Biochemist: The target is a bacterial RNA 2',3'-cyclic phosphodiesterase, with the sequence MRVFLAIELPLRVKRQLDAQISTLKKEYAVFNWVAKENFHITLIFFGEIRRGPELDKIKQKVEEASYDVNVFRLYSFGADLFLNSKIVLHINFKREKTLEELVSKIKNNLQIEDQKKFVPHLTIARYRVPSKQQYFHLKKKLQKLSIDIDLSVTKIHLFQSILEEQKPIYKKLASFPLLKQIRS

The starting minibinder is NEPMTPEEAIIFIAAEEGTPEASQAFDDLLERNPDMSDEQFQRFLDGLEYYIEGGDKDKIESFIQ

This is the structural model for those sequences.
Amino acid sequence: MRVFLAIELPLRVKRQLDAQISTLKKEYAVFNWVAKENFHITLIFFGEIRRGPELDKIKQKVEEASYDVNVFRLYSFGADLFLNSKIVLHINFKREKTLEELVSKIKNNLQIEDQKKFVPHLTIARYRVPSKQQYFHLKKKLQKLSIDIDLSVTKIHLFQSILEEQKPIYKKLASFPLLKQIRS
Amino acid sequence: NEPMTPEEAIIFIAAEEGTPEASQAFDDLLERNPDMSDEQFQRFLDGLEYYIEGGDKDKIESFIQ
Repeated sequence: MRVFLAIELPLRVKRQLDAQISTLKKEYAVFNWVAKENFHITLIFFGEIRRGPELDKIKQKVEEASYDVNVFRLYSFGADLFLNSKIVLHINFKREKTLEELVSKIKNNLQIEDQKKFVPHLTIARYRVPSKQQYFHLKKKLQKLSIDIDLSVTKIHLFQSILEEQKPIYKKLASFPLLKQIRS
Repeated sequence: NEPMTPEEAIIFIAAEEGTPEASQAFDDLLERNPDMSDEQFQRFLDGLEYYIEGGDKDKIESFIQ
């Protein structure tokens, strides 16, 4: 099964983001837009994982890294493009030290040696742009896009990705609550 | 102090996926190659996709000729 660790957005924040990109979605209707129900921030992509001991080890090591981590907030920081197998339109977030440390701890606990820089992002669309001109035009539009969302991260989730060829369905395999602070 | 070749850019972008440095490297490549046709642009994306999906780095050049 294909497995990844992610932050799920609260429903209200999913709706806010979808509304803020609605004009862009209409202008670029041909893009493979991510459904608002599927908005998430990937922390670690595990790839193909077998049910049983391998999955149980991942759950255990994530819990061990996260049980004492305080709740934190994430704030959007514009939109941009990057390359994967396609052009990926995404929302950036301001750096957050607690999140960076959490991801580093999880990778260390799982003995993941690829320590490439973790940069939180939220994918809103994928598309194979046909030309340089369209690429730079889209990039300029994204730089002018007003994105203003923020969220409290109170838990992280382990997801299974199912049926990604037609439409992805994300099934929660486990949830890992963070340590809530008592406000005085 | 040489600019990255297209092959070097593909390897760097894949290694730095999702970072501002990777995005800048791609933009710089496109700006350094003003004569790049739409077909060459698509071949670069084919080479990048091939390599990201586990392709052999020695074969990247065959995509981006």

Structural biologist: Every structure and outcome here comes from a prediction of the interface, and none is a laboratory measurement.

Biochemist: What happens when the binder's Glu31, in helix 2, changes to His?

Structural biologist: The mutant ranks about level with the starting design, which remains our reference, the best design so far. Glu31 only grazes the target's Phe136, while histidine rests against it. Two rings can pair well, but this extra contact brings no evident gain.

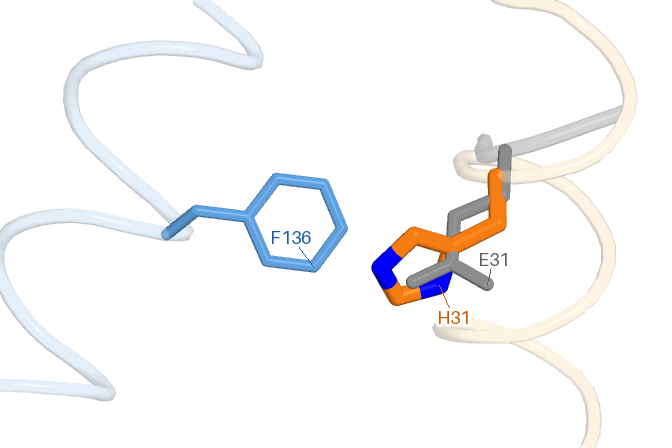
Glu31 to His beside the target's Phe136, with the old side chain gray, the new one orange and target residues blue. Throughout, dashed lines are the polar contacts of just the one model drawn; some don't hold up in repeat predictions, and the text doesn't count them.

Biochemist: What about Leu30 to Gln in helix 2, with Leu45 to Asp and Ile52 to Met in helix 3?

Structural biologist: That mutant ranks far lower and is dropped. In the reference, Leu30 lies against the target's Lys132, Tyr135 and Phe136, Leu45 against Arg128, and Ile52 against Asn84. The mutant cannot be placed reliably, so its contacts are unknown. Making both leucines polar plausibly removes useful hydrophobic surface, though no single substitution can be blamed.

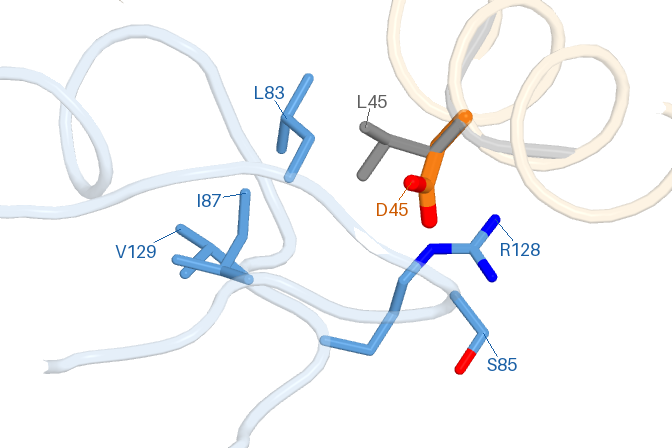
Leu45 to Asp, overlaid on the earlier design's pose, with the target's Leu83, Ile87 and Arg128.

Biochemist: And Gly18 to Glu, in the loop between the first two helices?

Structural biologist: It is predicted to bind more tightly and becomes the reference. Glycine scarcely reaches the target's Phe82 and Val119. Glutamate lies against Phe82 and His121 and forms hydrogen bonds with Asn84 and His121. The gain probably comes from filling unused space with a side chain whose polar tip finds partners.

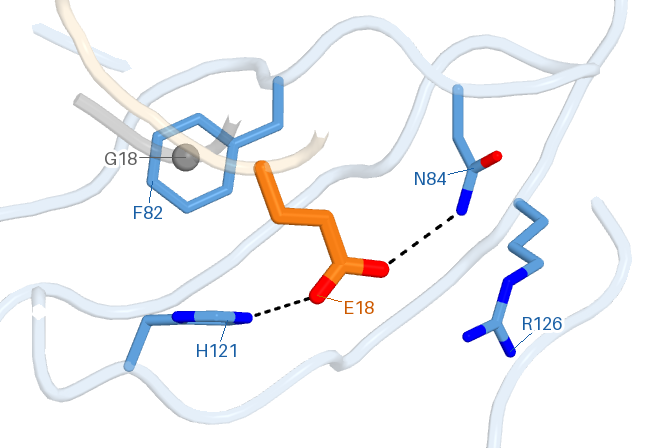
Gly18 to Glu with the target's Phe82, Asn84 and His121.

Biochemist: Suppose we combine Asp27 to Phe in helix 2 with Phe41 to Val and Glu49 to Gly in helix 3.

Structural biologist: Predicted binding is much weaker, so the reference stands. There, Asp27 hydrogen-bonds to the target's Tyr135 and forms a salt bridge with Lys139. Phe41 covers Pro130, Ser131, Lys132 and Tyr135, while Glu49 touches Ser85 and pairs with Arg128. The mutant's placement is too uncertain to interpret. It gives up acidic groups and a broad ring contact, and glycine may loosen the helix, but these effects cannot be separated.

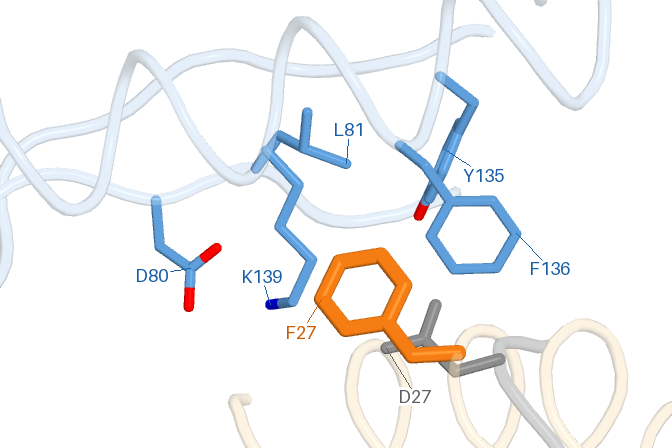
Asp27 to Phe with the target's Tyr135, Phe136 and Lys139.

Biochemist: How do Ala22 to Gly and Ser23 to Thr in helix 2 fare with Gln42 to Leu in helix 3?

Structural biologist: Together they rank far higher, and all three carry forward. Neither residue at 22 has a stable target contact. Thr23 keeps serine's hydrogen bond to the backbone of the target's Leu81 and adds contact with Leu83. Leu42 gives up glutamine's side-chain hydrogen bonds to Arg128, Val129 and Pro130, but still touches Pro130 and bonds to Arg128 through its backbone.

Elsewhere, the binder's Glu18 gains a backbone-to-backbone hydrogen bond with the target's Leu83, and its Leu45 leaves Arg128. The binder may be seated better overall, but I cannot credit one substitution.

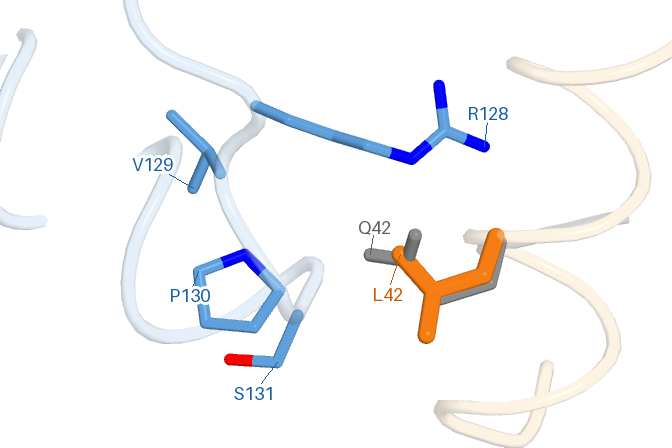
Gln42 to Leu with the target's Arg128, Val129 and Pro130.

Biochemist: What does Pro34 to Tyr do, in the loop before helix 3?

Structural biologist: The ranking hardly moves, and proline stays. Both residues hydrogen-bond to the target's Lys132 through the backbone, which may explain the tolerance. The binder's Leu30 gains a backbone bond to Lys132, while its Glu49 loses the salt bridge with Arg128.

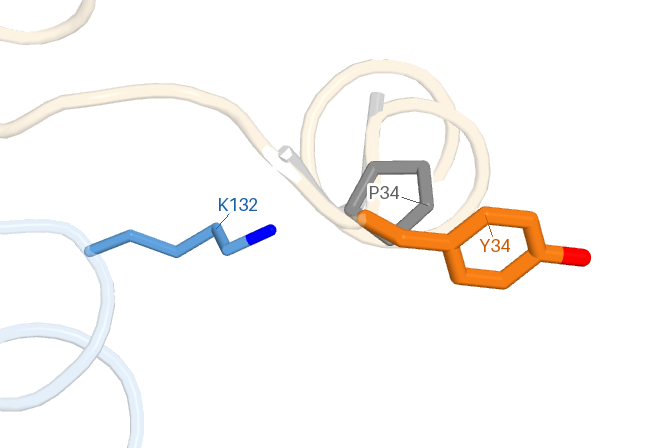
Pro34 to Tyr near the target's Lys132.

Biochemist: Back in the first loop, what about Glu17 to Val?

Structural biologist: This one ranks higher and is the new reference. Both residues touch the target's Asn84 and make a backbone hydrogen bond to Lys116, so the contacts do not explain the gain. Removing a negative charge next to the binder's Glu18 might help, but that is conjecture.

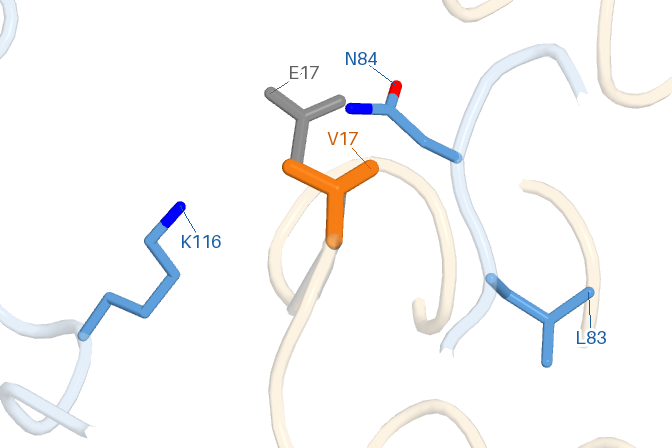
Glu17 to Val with the target's Leu83, Asn84 and Lys116.

Biochemist: And Phe41 to Asp, in helix 3?

Structural biologist: The mutant is predicted to bind more weakly, so we keep phenylalanine. Its ring spans the target's Pro130, Ser131, Lys132 and Tyr135, whereas aspartate reaches only Lys132, forming a salt bridge. The binder's Pro34 loses its bond to that lysine, Thr23 shifts its hydrogen bond from the target's Leu81 to Leu83, and Glu18 picks up the target's Val88. A charge pair seems a poor replacement for broad nonpolar contact here.

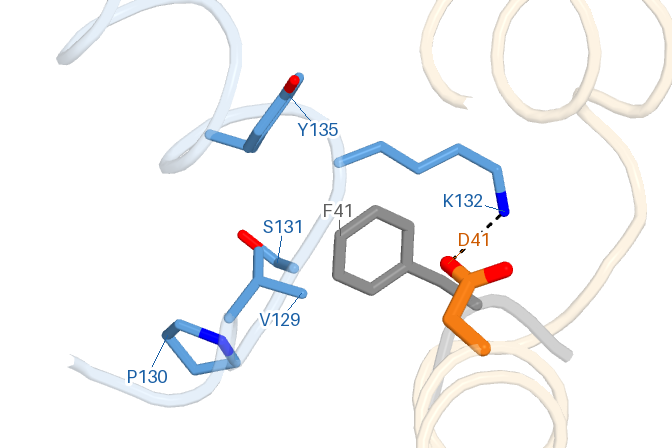
Phe41 to Asp with the target's Pro130, Ser131, Lys132 and Tyr135.

Biochemist: What if helix 3 takes Leu42 to Ile, Asp46 to Ser and Ile52 to Pro?

Structural biologist: It ranks much lower, and none is kept. Ile42 still touches the target's Pro130 but lacks the backbone bond to Arg128. Ser46 loses aspartate's salt bridge with Arg128, and Pro52 loses isoleucine's contact with Asn84 and Ser85. Despite some new contacts along helix 3, the binder's Ile13 and Glu18 separate from the target's Leu83 and His121, respectively. A weaker hold on Arg128 and a proline-distorted helix could both contribute.

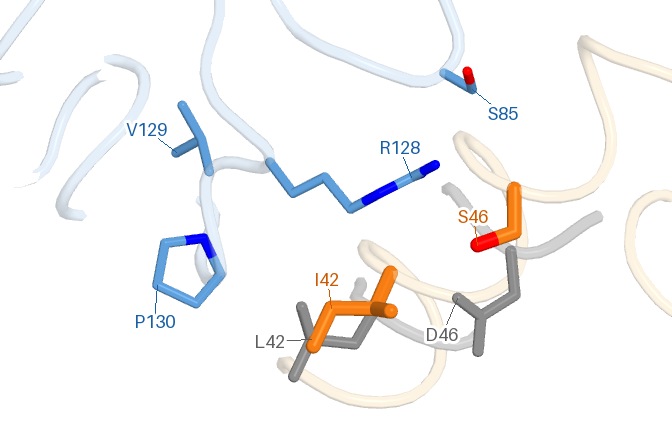
Leu42 to Ile and Asp46 to Ser with the target's Arg128, Val129 and Pro130.

Biochemist: How about Val17 to Lys, Thr23 to Ser and Leu42 to Asn, across the first loop and helices 2 and 3?

Structural biologist: Predicted binding is about the same, and the reference holds. Lys17 retains valine's contacts with the target's Asn84 and Lys116. Ser23 keeps the bond to Leu81 but loses contact with Leu83. Asn42 trades nonpolar contact with Pro130 for hydrogen bonds to its backbone and to Arg128, and the binder's Leu45 returns to Arg128. Effects may cancel, but neither Thr23 nor Leu42 looks indispensable.

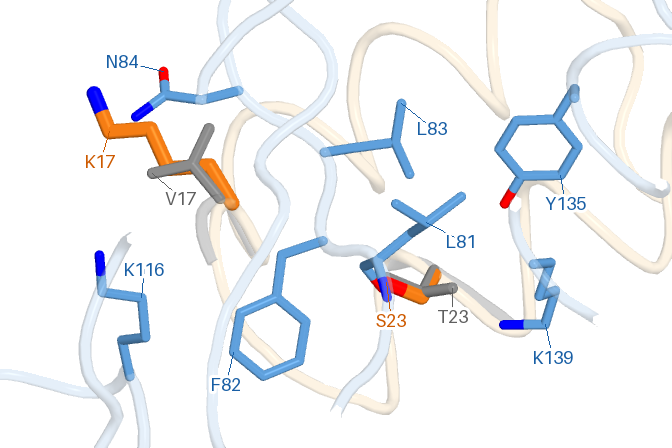
Thr23 to Ser and Val17 to Lys with the target's Leu81, Leu83, Asn84 and Lys116.

Biochemist: What comes of Glu53 to Asn, in helix 3?

Structural biologist: There is no real change in rank, and it is not adopted. Glutamate only brushes the target's Ser85, and asparagine has no lasting contact. So marginal a position probably has little to lose.

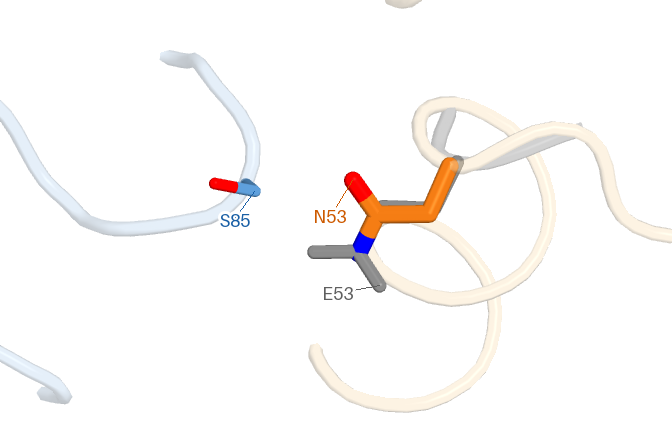
Glu53 to Asn near the target's Ser85.

Biochemist: And its neighbor, Ile52 to Thr?

Structural biologist: That ranks alongside the reference, which keeps isoleucine. Threonine preserves the contacts with the target's Asn84 and Ser85, and the binder's Leu45 regains Arg128. Both side chains branch at the beta carbon, so shape may matter more here than being wholly nonpolar.

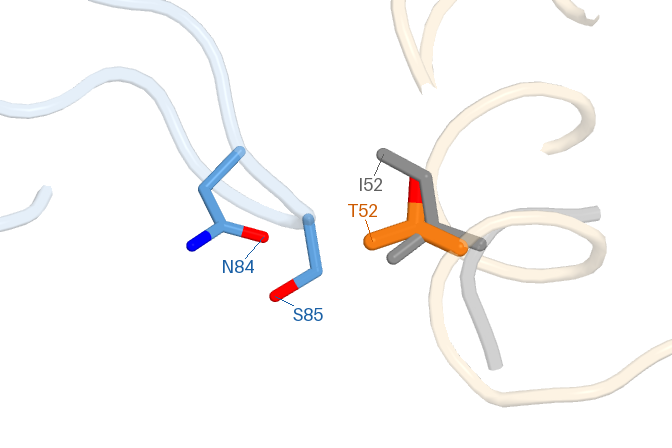
Ile52 to Thr with the target's Asn84 and Ser85.

Biochemist: In helix 2, what about Phe26 to Tyr?

Structural biologist: The mutant is predicted to bind far more weakly and is set aside. Either ring lies against the target's Leu83 and Tyr135. The binder's Phe41 loses contact with Tyr135, while its Glu18 gains Val88. Those shifts hardly explain so large a drop. My inference is that the added hydroxyl crowds a snug hydrophobic site or is buried without a partner.

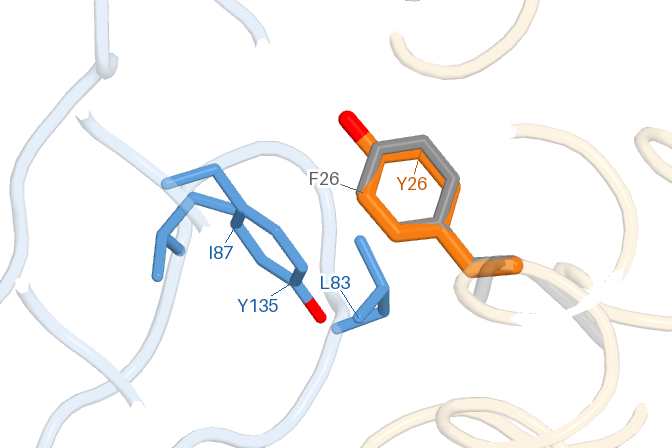
Phe26 to Tyr with the target's Leu83, Ile87 and Tyr135.

Biochemist: How does Ile52 to Tyr compare?

Structural biologist: It ranks lower, so isoleucine stays. Where isoleucine meets the target's Asn84 and Ser85, tyrosine only skims Asn84, and the binder's Glu49 loses a salt bridge with Lys86. The ring is probably too bulky to settle against this target loop.

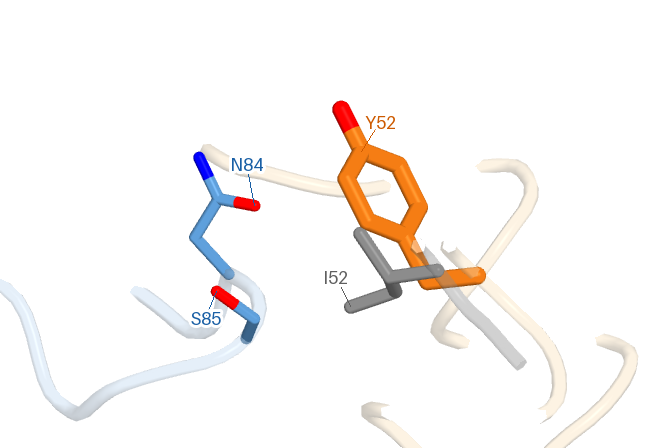
Ile52 to Tyr with the target's Asn84 and Ser85.

Biochemist: What about reversing a charge in helix 2, with Glu21 to Lys?

Structural biologist: Predicted binding is essentially unchanged, as is the reference. Glutamate forms a salt bridge with the target's Lys117, while lysine finds no consistent partner. That bridge apparently contributes little, as is common when water competes for the charges.

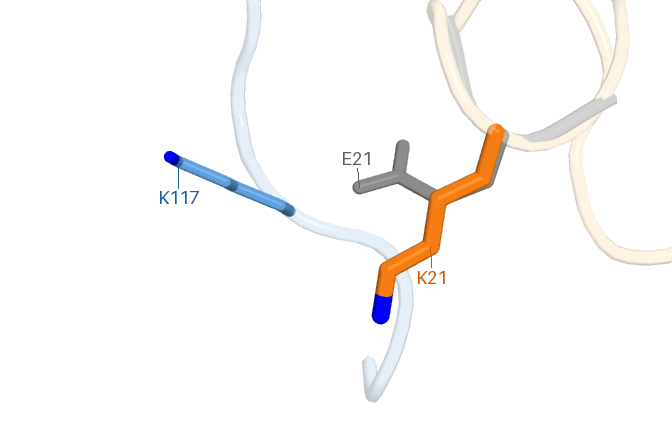
Glu21 to Lys near the target's Lys117.

Biochemist: And Asp27 to Glu, in the same helix?

Structural biologist: The two rank about equally, and aspartate remains. Glutamate keeps the hydrogen bond to the target's Tyr135 and the salt bridge with Lys139, and its longer chain also lies along those residues and Phe136. Either acid seems to serve, with no benefit from the extra reach.

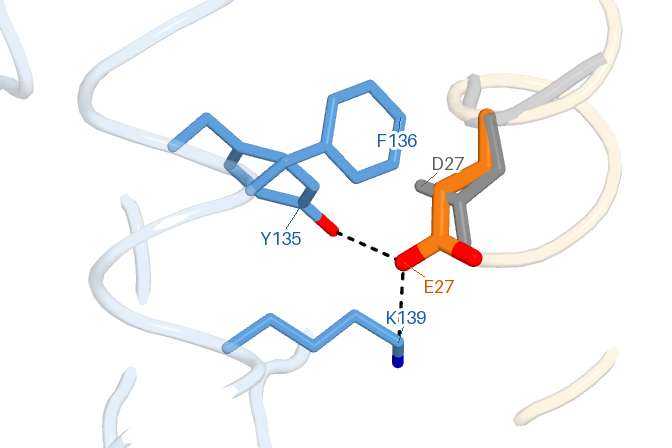
Asp27 to Glu with the target's Tyr135, Phe136 and Lys139.

Biochemist: What does Ile52 to Gln do?

Structural biologist: It ranks far lower and is not kept. Glutamine replaces isoleucine's close fit against the target's Asn84 and Ser85 with a hydrogen bond to Asn84. The binder's Val17 loses contact with Asn84, and its Glu18 loses hydrogen bonds to Leu83 and Asn84. New bonds from the binder's Thr23 to Leu83, and from Met36 and Asp38 to Lys132, evidently do not compensate. Since threonine is tolerated, polarity alone is an unlikely cause. The longer amide may instead disturb how the binder's first loop meets Asn84.

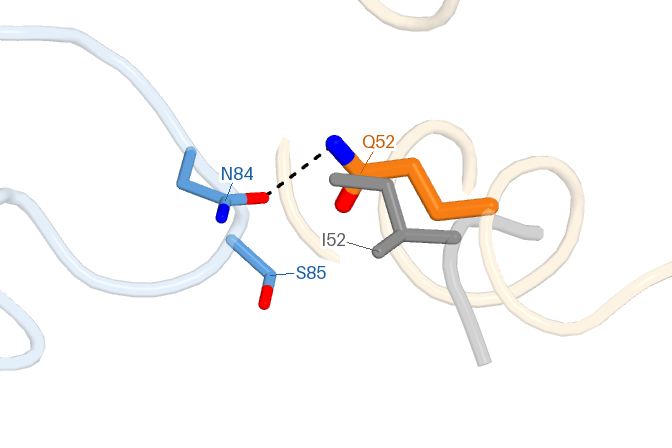
Ile52 to Gln with the target's Asn84 and Ser85.

Biochemist: Which design is best overall?

Structural biologist: The one carrying Glu17 to Val, Gly18 to Glu, Ala22 to Gly, Ser23 to Thr and Gln42 to Leu. It ranks far higher than the start, and its interface is predicted with confidence. Its sequence is NEPMTPEEAIIFIAAEVETPEGTQAFDDLLERNPDMSDEQFLRFLDGLEYYIEGGDKDKIESFIQ

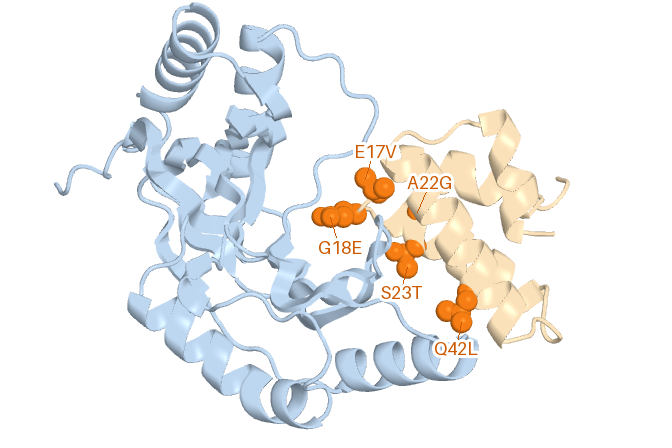
The whole final complex, with the target pale blue, the binder pale orange and side chains that differ from the start as orange spheres.

Biochemist: So what does this target want from a binder?

Structural biologist: The predictions favor phenylalanine at binder positions 26 and 41, covering the target's Leu83, Tyr135 and the stretch from Pro130 to Lys132. They favor glutamate at 18, reaching Phe82, Asn84 and His121, valine over glutamate at 17, and a compact, beta-branched residue at 52 against Asn84 and Ser85.

The best design also has Leu30 against the target's Tyr135 and Phe136, an acid at 27 for Lys139, and acids at 46 and 49 for Arg128. These look worth keeping, although their removal is only seen alongside other substitutions. Gly22, Thr23 and Leu42 help as a set, while binder positions 21, 31, 34 and 53 tolerate the changes tried.

The predictions argue against tyrosine at 26, aspartate at 41, and tyrosine or glutamine at 52. At those positions, preserving a close fit appears to matter more than adding a polar group.